How does a small protein hold on to a surface that is partly greasy and partly charged? This site, on a MarR family transcriptional regulator from Chthonomonas, mixes leucines and a tyrosine with lysines, arginines and histidines. A binder has to cover the nonpolar patches without stranding the polar groups beside them. All structures and binding changes described here come from computation, and none has been observed in an experiment.

The target sequence: MKTKRNLLRDEDLARSIRERMEEDDLCTLLAIENLVHLLRAHKVIYEALAARLVEWELSPAHYNFLVVLYKAPDKQRQMSDIGEHMNVAVSPSNITKLADALERRGLIRRKACAHDRRVVLAELTEEGEALIKTLMPEQYRWIRHLWRELSEEERRMLTHLLLKLRQSVEKTLLETGIERSLPICEVRTEE

The starting design, an 89-residue minibinder: GGIFDVLREFLKDPENARNFFAHLQDMSDEIEVNMITDDAEVDALIEDFLDKAVPSFSEEDREELREEMRRGYRENGPLIQLYFIIKLL

The two are predicted to dock like this:
Amino acid sequence: MKTKRNLLRDEDLARSIRERMEEDDLCTLLAIENLVHLLRAHKVIYEALAARLVEWELSPAHYNFLVVLYKAPDKQRQMSDIGEHMNVAVSPSNITKLADALERRGLIRRKACAHDRRVVLAELTEEGEALIKTLMPEQYRWIRHLWRELSEEERRMLTHLLLKLRQSVEKTLLETGIERSLPICEVRTEE
Amino acid sequence: GGIFDVLREFLKDPENARNFFAHLQDMSDEIEVNMITDDAEVDALIEDFLDKAVPSFSEEDREELREEMRRGYRENGPLIQLYFIIKLL
């Protein structure tokens, strides 16, 4: 099948884009190809990461929530701050739903801040910390395996190009006055 | 052809585009956050999406979009928005 063949290019997609363009603009063709493959890579990476979380009854969003707490000082963080540290864009109401599910499972607890009762803190329980201590190294090894076809040089170049693309987009949003929501980029350079 | 041509025309209006993709993202988030796997629950979310995002669509266009929403879910799980972004390019 053509997606299993060899070269890491989807020839059918490139042809389809070219046929829909009224002009033969190579720069536009390449940008659209890059965009489509970034989205497709996101999809398959999500599926691969989620597959290792199924037996723990976690989605990638639940896992990311736990990691955010694990990396935080004292394994706790204000509920209002969790979203900006997440890898995925999650609305405030969905952050609360994630916390509800994790608290029902005994993996986190929520409490009022001693110095300001309007502030709600979320923290890992002993069970939650033990789970993430086991699961996080397994996810890192899985990510290393998923990237095994990329050489060290290729991994460094990919990071460089992704950072450059982020900067280009952020600059454009600023120049055009488009207000940014705070979506967390799905692909991270570390973890 | 088909529903994607209808969608491309509908989405030329920036307000329609913002509304469509906002509700699509909301649906995707709901599926992931609640770990929804039941087909009846997904179908209910699809109906809610259709009511909110494309209320002006004919019954024929609505049915075609419903079928594509189901395909998007089967192929992408919670990431149904990626299915539509790619198809509409």

Each variant makes one substitution in the binder and is compared with the working design, the best so far.

What happens on changing Glu30 to Tyr? This glutamate, in the binder's second helix, forms a salt bridge with the target's Lys97.

Prediction: Predicted affinity falls. The tyrosine only grazes the target's Asn94 and Lys97, so the likely cost is a charge pair lost with little packing in return. Glu30 stays.

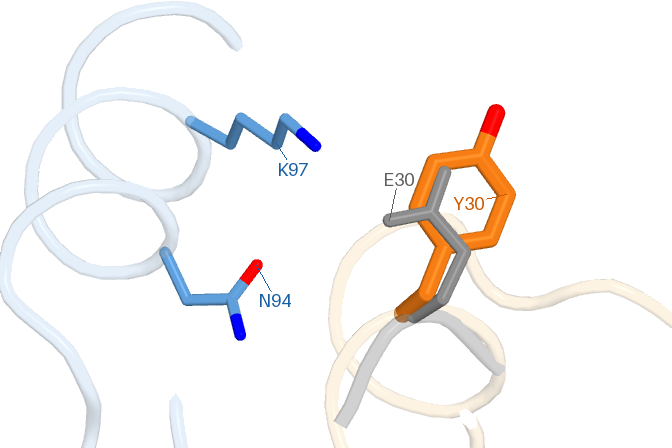
Glu30 to Tyr beside the target's Asn94 and Lys97, with the old side chain gray, the new one orange and target residues blue. In every panel, a dashed line is a polar contact in that particular model; the text follows the consensus of the predictions, so the two can differ.

What about Val33 to Trp? The valine, on the same helix, rests against the target's Asn94, Lys97 and Leu98.

Prediction: Predicted affinity decreases sharply, and the model finds no convincing way to seat the binder. The double ring is probably too bulky for the space the valine fills.

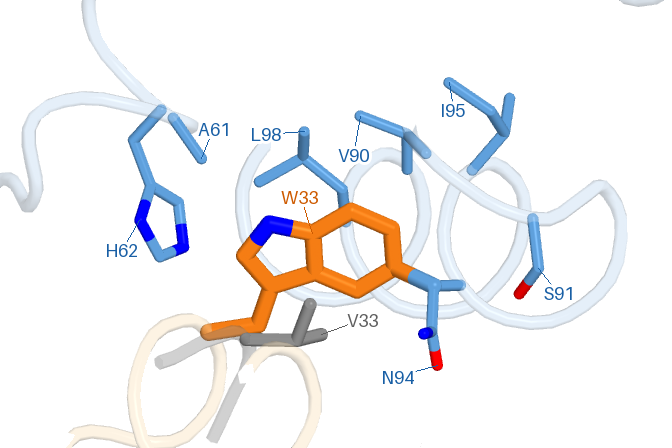
Val33 to Trp, with target residues including His62, Asn94 and Leu98.

How does Asn76 to Leu fare? This asparagine in the fourth helix lies against the target's Lys43.

Prediction: There is a large fall in predicted affinity, with no reliable bound structure to inspect. Leucine may give up the polar amide without reaching far enough to find new packing.

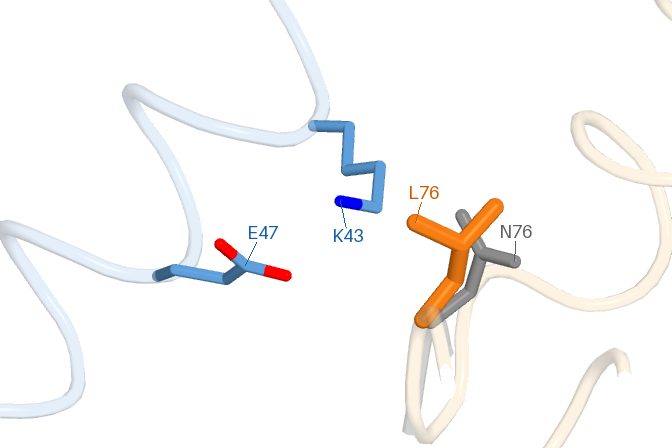
Asn76 to Leu, overlaid on the working design's pose, near the target's Lys43 and Glu47.

And Asn76 to Glu, which puts a negative charge where the asparagine meets the target's Lys43?

Prediction: Predicted affinity decreases, although the glutamate touches Lys43 and forms a salt bridge with it. The binder's Leu79 also gains contact with that lysine, while its Leu82 loses the target's His42. An exposed salt bridge may repay little of the cost of shedding water, and the target's nearby Glu47 could repel the new charge. Asn76 is retained.

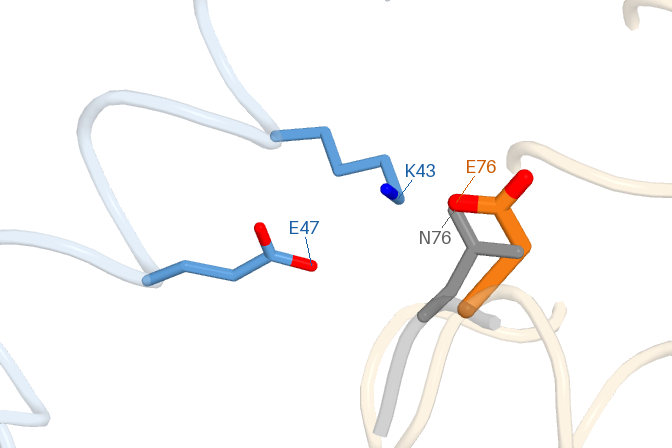
Asn76 to Glu, with the target's Lys43 and Glu47.

What does Val33 to Ile do? It adds one carbon to the side chain lying against the target's Asn94, Lys97 and Leu98.

Prediction: Predicted affinity rises, and Ile33 enters the working design. It keeps the same neighbors, and its backbone now hydrogen-bonds to the target's His62. Isoleucine preserves valine's branched shape and plausibly fills a little spare room, where tryptophan would need far more.

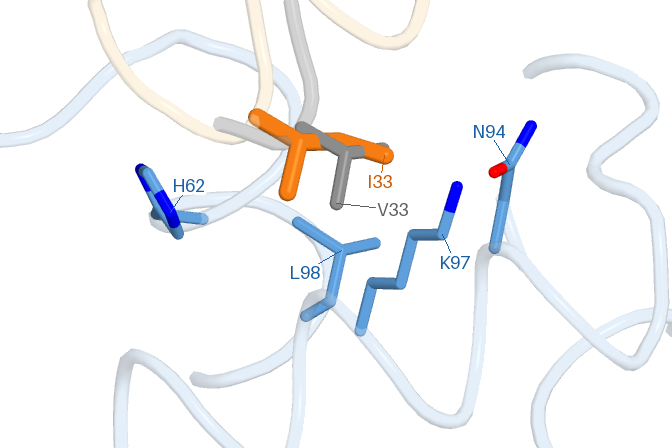
Val33 to Ile among the target's His62, Asn94, Lys97 and Leu98.

What follows from Glu32 to Asp? In the working design, this second-helix glutamate nestles against the target's Tyr46, Ser59 and Ala61, hydrogen-bonding to the first two and to the backbone of the third.

Prediction: Predicted affinity falls steeply, and the binder's placement becomes uncertain. Aspartate has the same charge but is one carbon shorter, which suggests that the carboxylate must reach a precise spot.

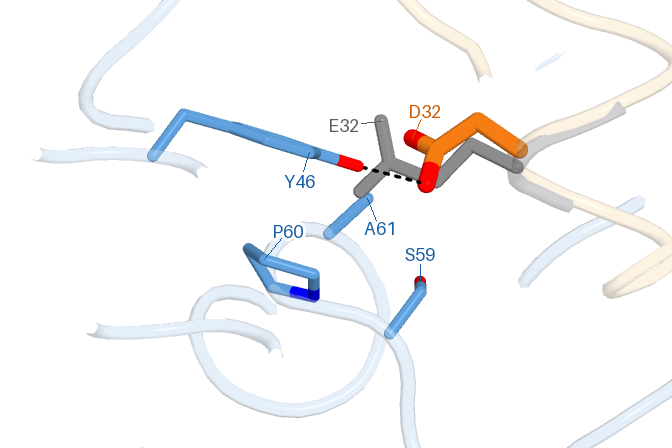
Glu32 to Asp, with the target's Tyr46, Ser59, Pro60 and Ala61.

What is the effect of Met35 to Pro? The methionine sits in a binder loop and lies across the target's Glu57, Leu58 and His62.

Prediction: A large decrease in predicted affinity comes with no trustworthy docking arrangement. Proline removes a long, adaptable side chain and restricts the backbone, and either change could be responsible. Met35 remains.

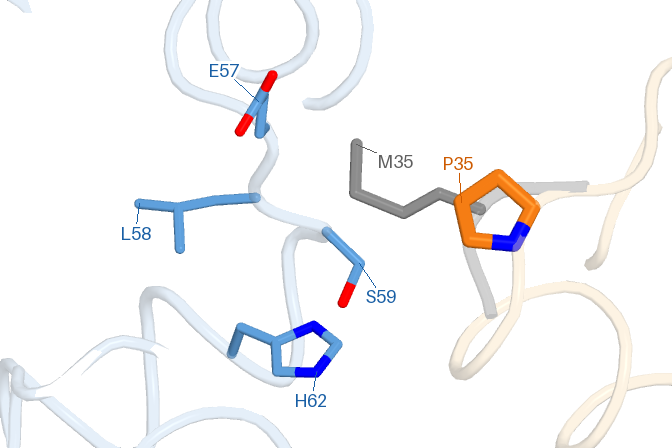
Met35 to Pro near the target's Glu57, Leu58, Ser59 and His62.

How about Glu32 to Ile? This places a branched hydrocarbon where the glutamate both packs and hydrogen-bonds among the target's Tyr46, Ser59 and Ala61.

Prediction: Predicted affinity decreases greatly, and the model cannot settle on a complex. Isoleucine's side chain accepts no hydrogen bonds, so it would probably leave the target's backbone at Ala61 without a partner.

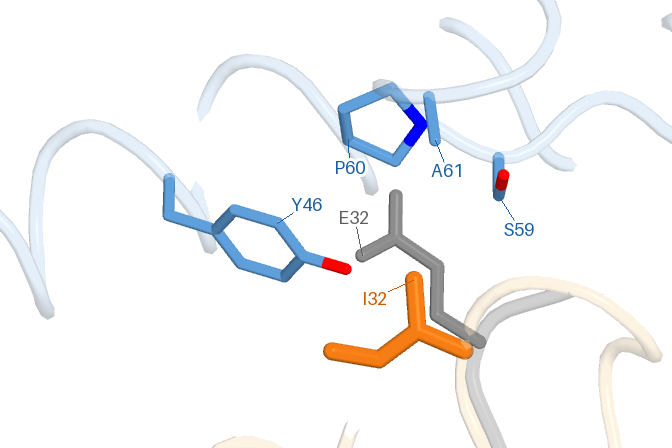
Glu32 to Ile, superimposed on the working design's pose, with the target's Tyr46, Ser59, Pro60 and Ala61.

What comes of Leu82 to Phe? This leucine in the fifth helix touches the target's His42 and Lys43.

Prediction: Predicted affinity is essentially unchanged. The ring keeps His42 and trades Lys43 for the target's Leu39, so extra nonpolar bulk seems to earn nothing here. The working design keeps its leucine.

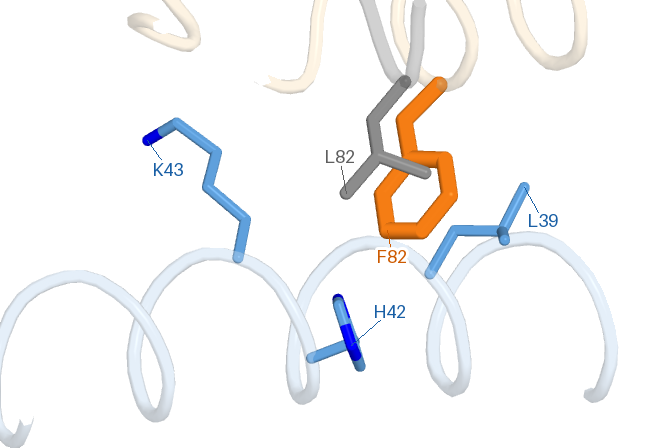
Leu82 to Phe beside the target's Leu39, His42 and Lys43.

And Glu32 to Met? Methionine is unbranched and flexible, like the glutamate that bonds to the target's Tyr46, Ser59 and Ala61, but it is uncharged.

Prediction: Predicted affinity falls a long way, leaving no dependable picture of the interface. Reach alone appears insufficient, since sulfur is a poor stand-in for carboxylate oxygens as a hydrogen-bond acceptor.

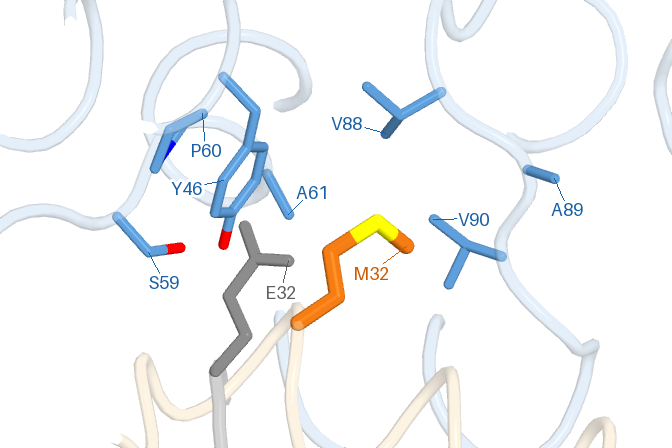
Glu32 to Met, with target residues including Tyr46, Ser59, Ala61 and Val88.

What happens with Glu75 to Ala? In the working design, this fourth-helix glutamate only brushes the target's Lys43 and Glu47.

Prediction: Predicted affinity holds about steady. Alanine makes similarly faint contact with both, which suggests that this side chain contributes little. The substitution is not carried forward.

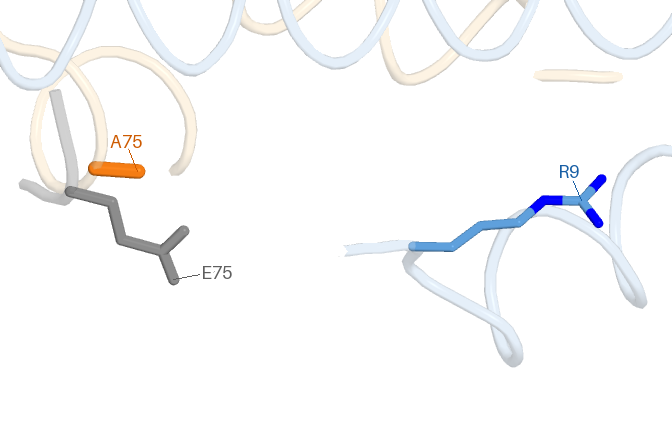
Glu75 to Ala, shown with the target's Arg9.

How does Pro78 to Tyr turn out? The proline belongs to the loop before the fifth helix and leans on the target's Tyr46.

Prediction: Predicted affinity decreases. The new ring still lies against Tyr46, and the binder's Leu79 picks up the target's Lys43, so the contacts do not explain the loss. Proline's rigidity may help shape the loop, and Pro78 stays.

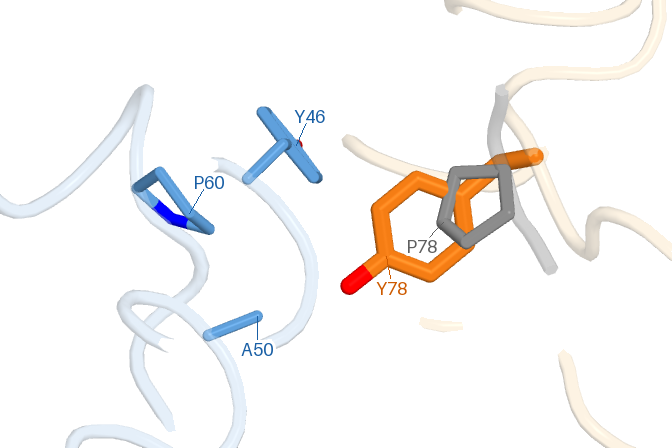
Pro78 to Tyr near the target's Tyr46, Ala50 and Pro60.

What about Glu32 to Trp, which sets a large aromatic group in the glutamate's place against the target's Tyr46, Ser59 and Ala61?

Prediction: The fall in predicted affinity is large, and no credible binding mode emerges. Tryptophan probably crowds the site, and its ring nitrogen donates a hydrogen bond where glutamate accepts them.

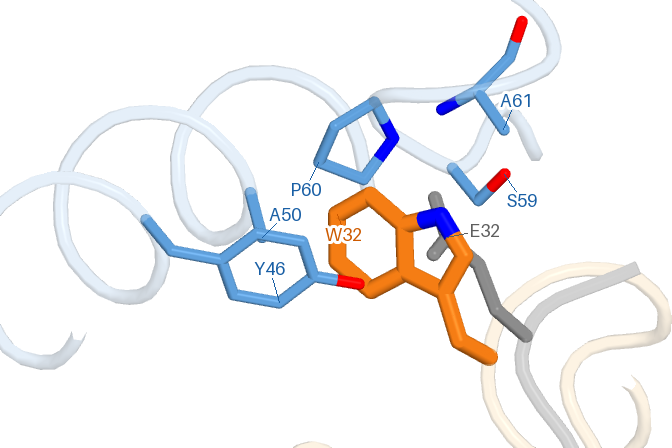
Glu32 to Trp, laid over the working design's pose, with target residues including Tyr46, Ser59 and Ala61.

What does Leu82 to Ser do? A small polar side chain replaces the leucine that meets the target's His42 and Lys43.

Prediction: Predicted affinity increases, and Ser82 joins the working design. The serine only skims the target's Leu39 and His42. The binder's Leu79 gains contact with Lys43, while the backbone of its Leu89 loses a hydrogen bond to the target's Arg20. These contacts offer no clear explanation. Since leucine and phenylalanine perform alike, a smaller residue may simply let its neighbors settle more comfortably.

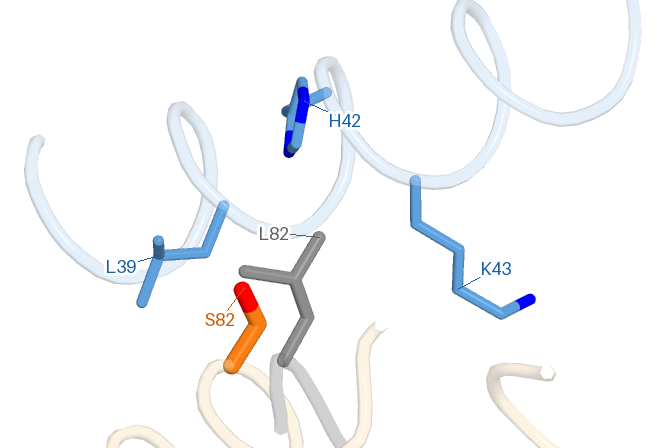
Leu82 to Ser, with the target's Leu39, His42 and Lys43.

What follows from Asn76 to Trp? The asparagine, now in a design carrying Ser82, has the target's Lys43 as its only packing partner.

Prediction: Predicted affinity rises, so Trp76 is carried forward. It spans the target's Leu39, Arg40 and Lys43. The binder also regains the hydrogen bond from its Leu89 backbone to Arg20, and adds one from its Glu32 backbone to the target's Ser59. A broad ring suits both a leucine and the long, positively tipped side chains of arginine and lysine, and it probably covers surface that leucine or glutamate at this position cannot.

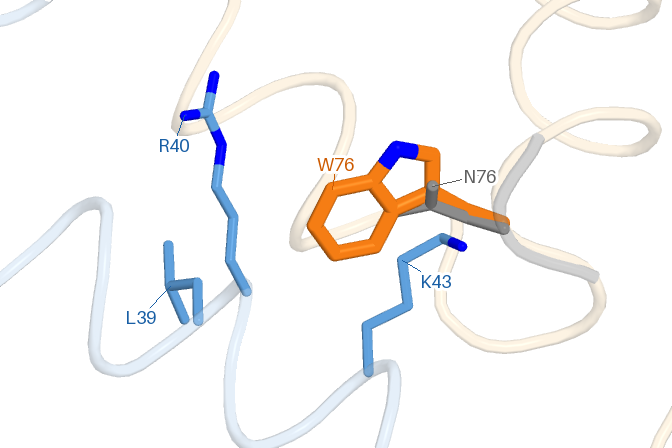
Asn76 to Trp beside the target's Leu39, Arg40 and Lys43.

How does Leu79 to Phe fare? This loop leucine fits against the target's His42, Lys43 and Tyr46.

Prediction: There is a decrease in predicted affinity. Phenylalanine touches the same residues, but the binder's Pro78 loses Tyr46, and its Glu32 exchanges the backbone hydrogen bond to the target's Ser59 for a bond to Tyr46. The larger ring seems to nudge its neighbors out of position. Leu79 is kept.

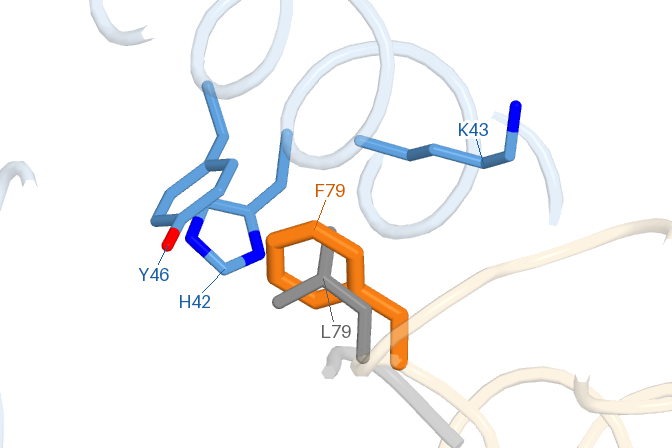
Leu79 to Phe among the target's His42, Lys43 and Tyr46.

And Glu32 to Tyr? The glutamate packs against the target's Tyr46, Ser59 and Ala61, bonding to the backbone of Ala61 and, through its own backbone, to Ser59.

Prediction: Predicted affinity falls sharply. The tyrosine contacts the target's Tyr46, Pro60, Ala61 and Val88 but makes neither hydrogen bond. The binder's Ile33 and Met35 newly touch the target's Val90 and Ser59, respectively, yet Ile33 loses its bond to His62 and the binder's Asp29 lets go of Asn94. The ring appears to displace this stretch of the binder, trading well-aimed polar contacts for packing.

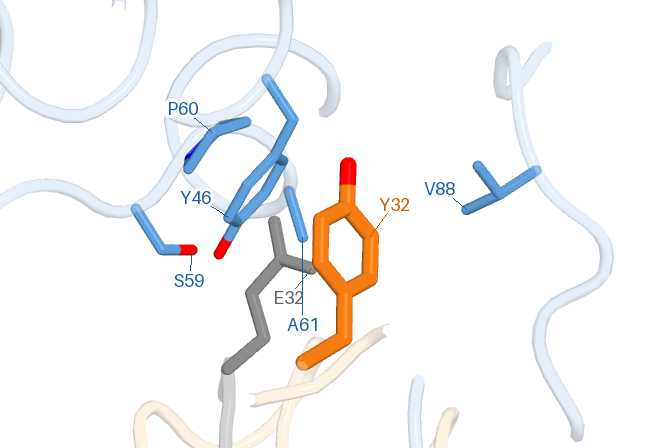
Glu32 to Tyr, with the target's Tyr46, Ser59, Pro60, Ala61 and Val88.

What is the effect of Trp76 to Val? The tryptophan lies across the target's Leu39, Arg40 and Lys43.

Prediction: Predicted affinity decreases greatly. Valine reaches only Lys43, and the backbone of the binder's Glu75 loses a hydrogen bond to that lysine. New bonds from the binder's Glu32 to the target's Tyr46 and Ser59 do not compensate. Together with the leucine variant, this suggests that the position rewards the ring's breadth more than greasiness alone. Trp76 stays.

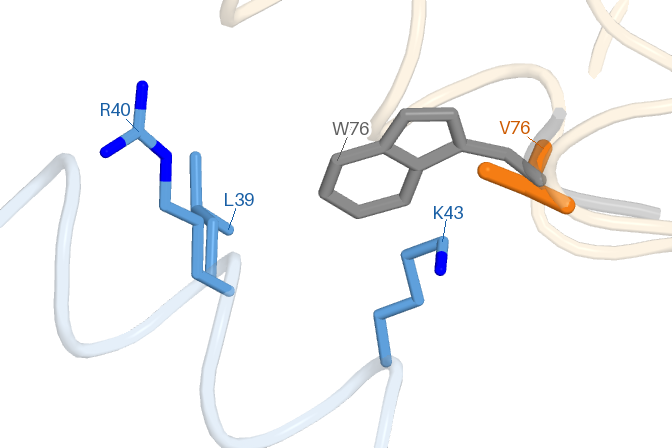
Trp76 to Val near the target's Leu39, Arg40 and Lys43.

Which design is best overall? It combines Val33 to Ile, Leu82 to Ser and Asn76 to Trp. Its predicted affinity is far above that of the starting design, and its interface is modelled with confidence.

The final sequence: GGIFDVLREFLKDPENARNFFAHLQDMSDEIEINMITDDAEVDALIEDFLDKAVPSFSEEDREELREEMRRGYREWGPLIQSYFIIKLL

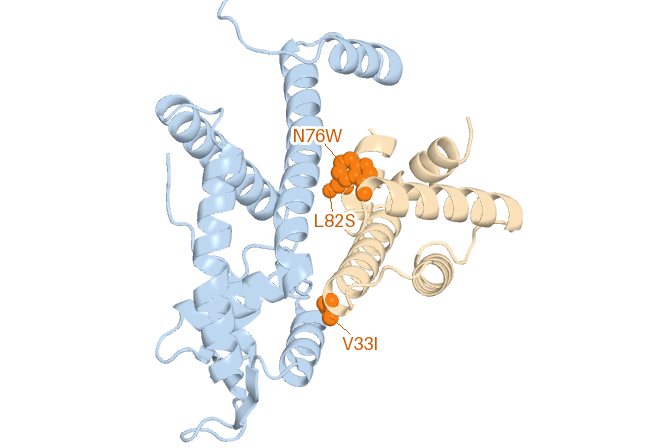
The final complex, with the target pale blue, the binder pale orange and the side chains that differ from the start as orange spheres.

What does this target want from a binder? Along the binder's second helix and the loop after it, the predictions favor a precise fit. Position 32 calls for glutamate, with the length and the oxygens to reach the backbone of the target's Ala61; shorter, nonpolar and aromatic replacements all cost heavily. Glu30 supplies a negative charge for the target's Lys97, Ile33 a modest branched side chain for Leu98 and its neighbors, and Met35 a flexible cover for Leu58 and His62.

Facing the target helix that bears Leu39, Lys43 and Tyr46, the predictions favor a broad aromatic ring at binder position 76, proline at 78, leucine at 79 and a small serine at 82, while the side chain at 75 seems to matter little. The binder's Asp29, Ile85, Ile86 and Leu89 also make contacts, though their preferences are untested.

The predictions argue against tryptophan at 33, proline at 35, tyrosine at 30 or 78, phenylalanine at 79, and an aliphatic or acidic residue at 76. They favor added bulk only where there appears to be room for it, with the existing polar contacts left intact.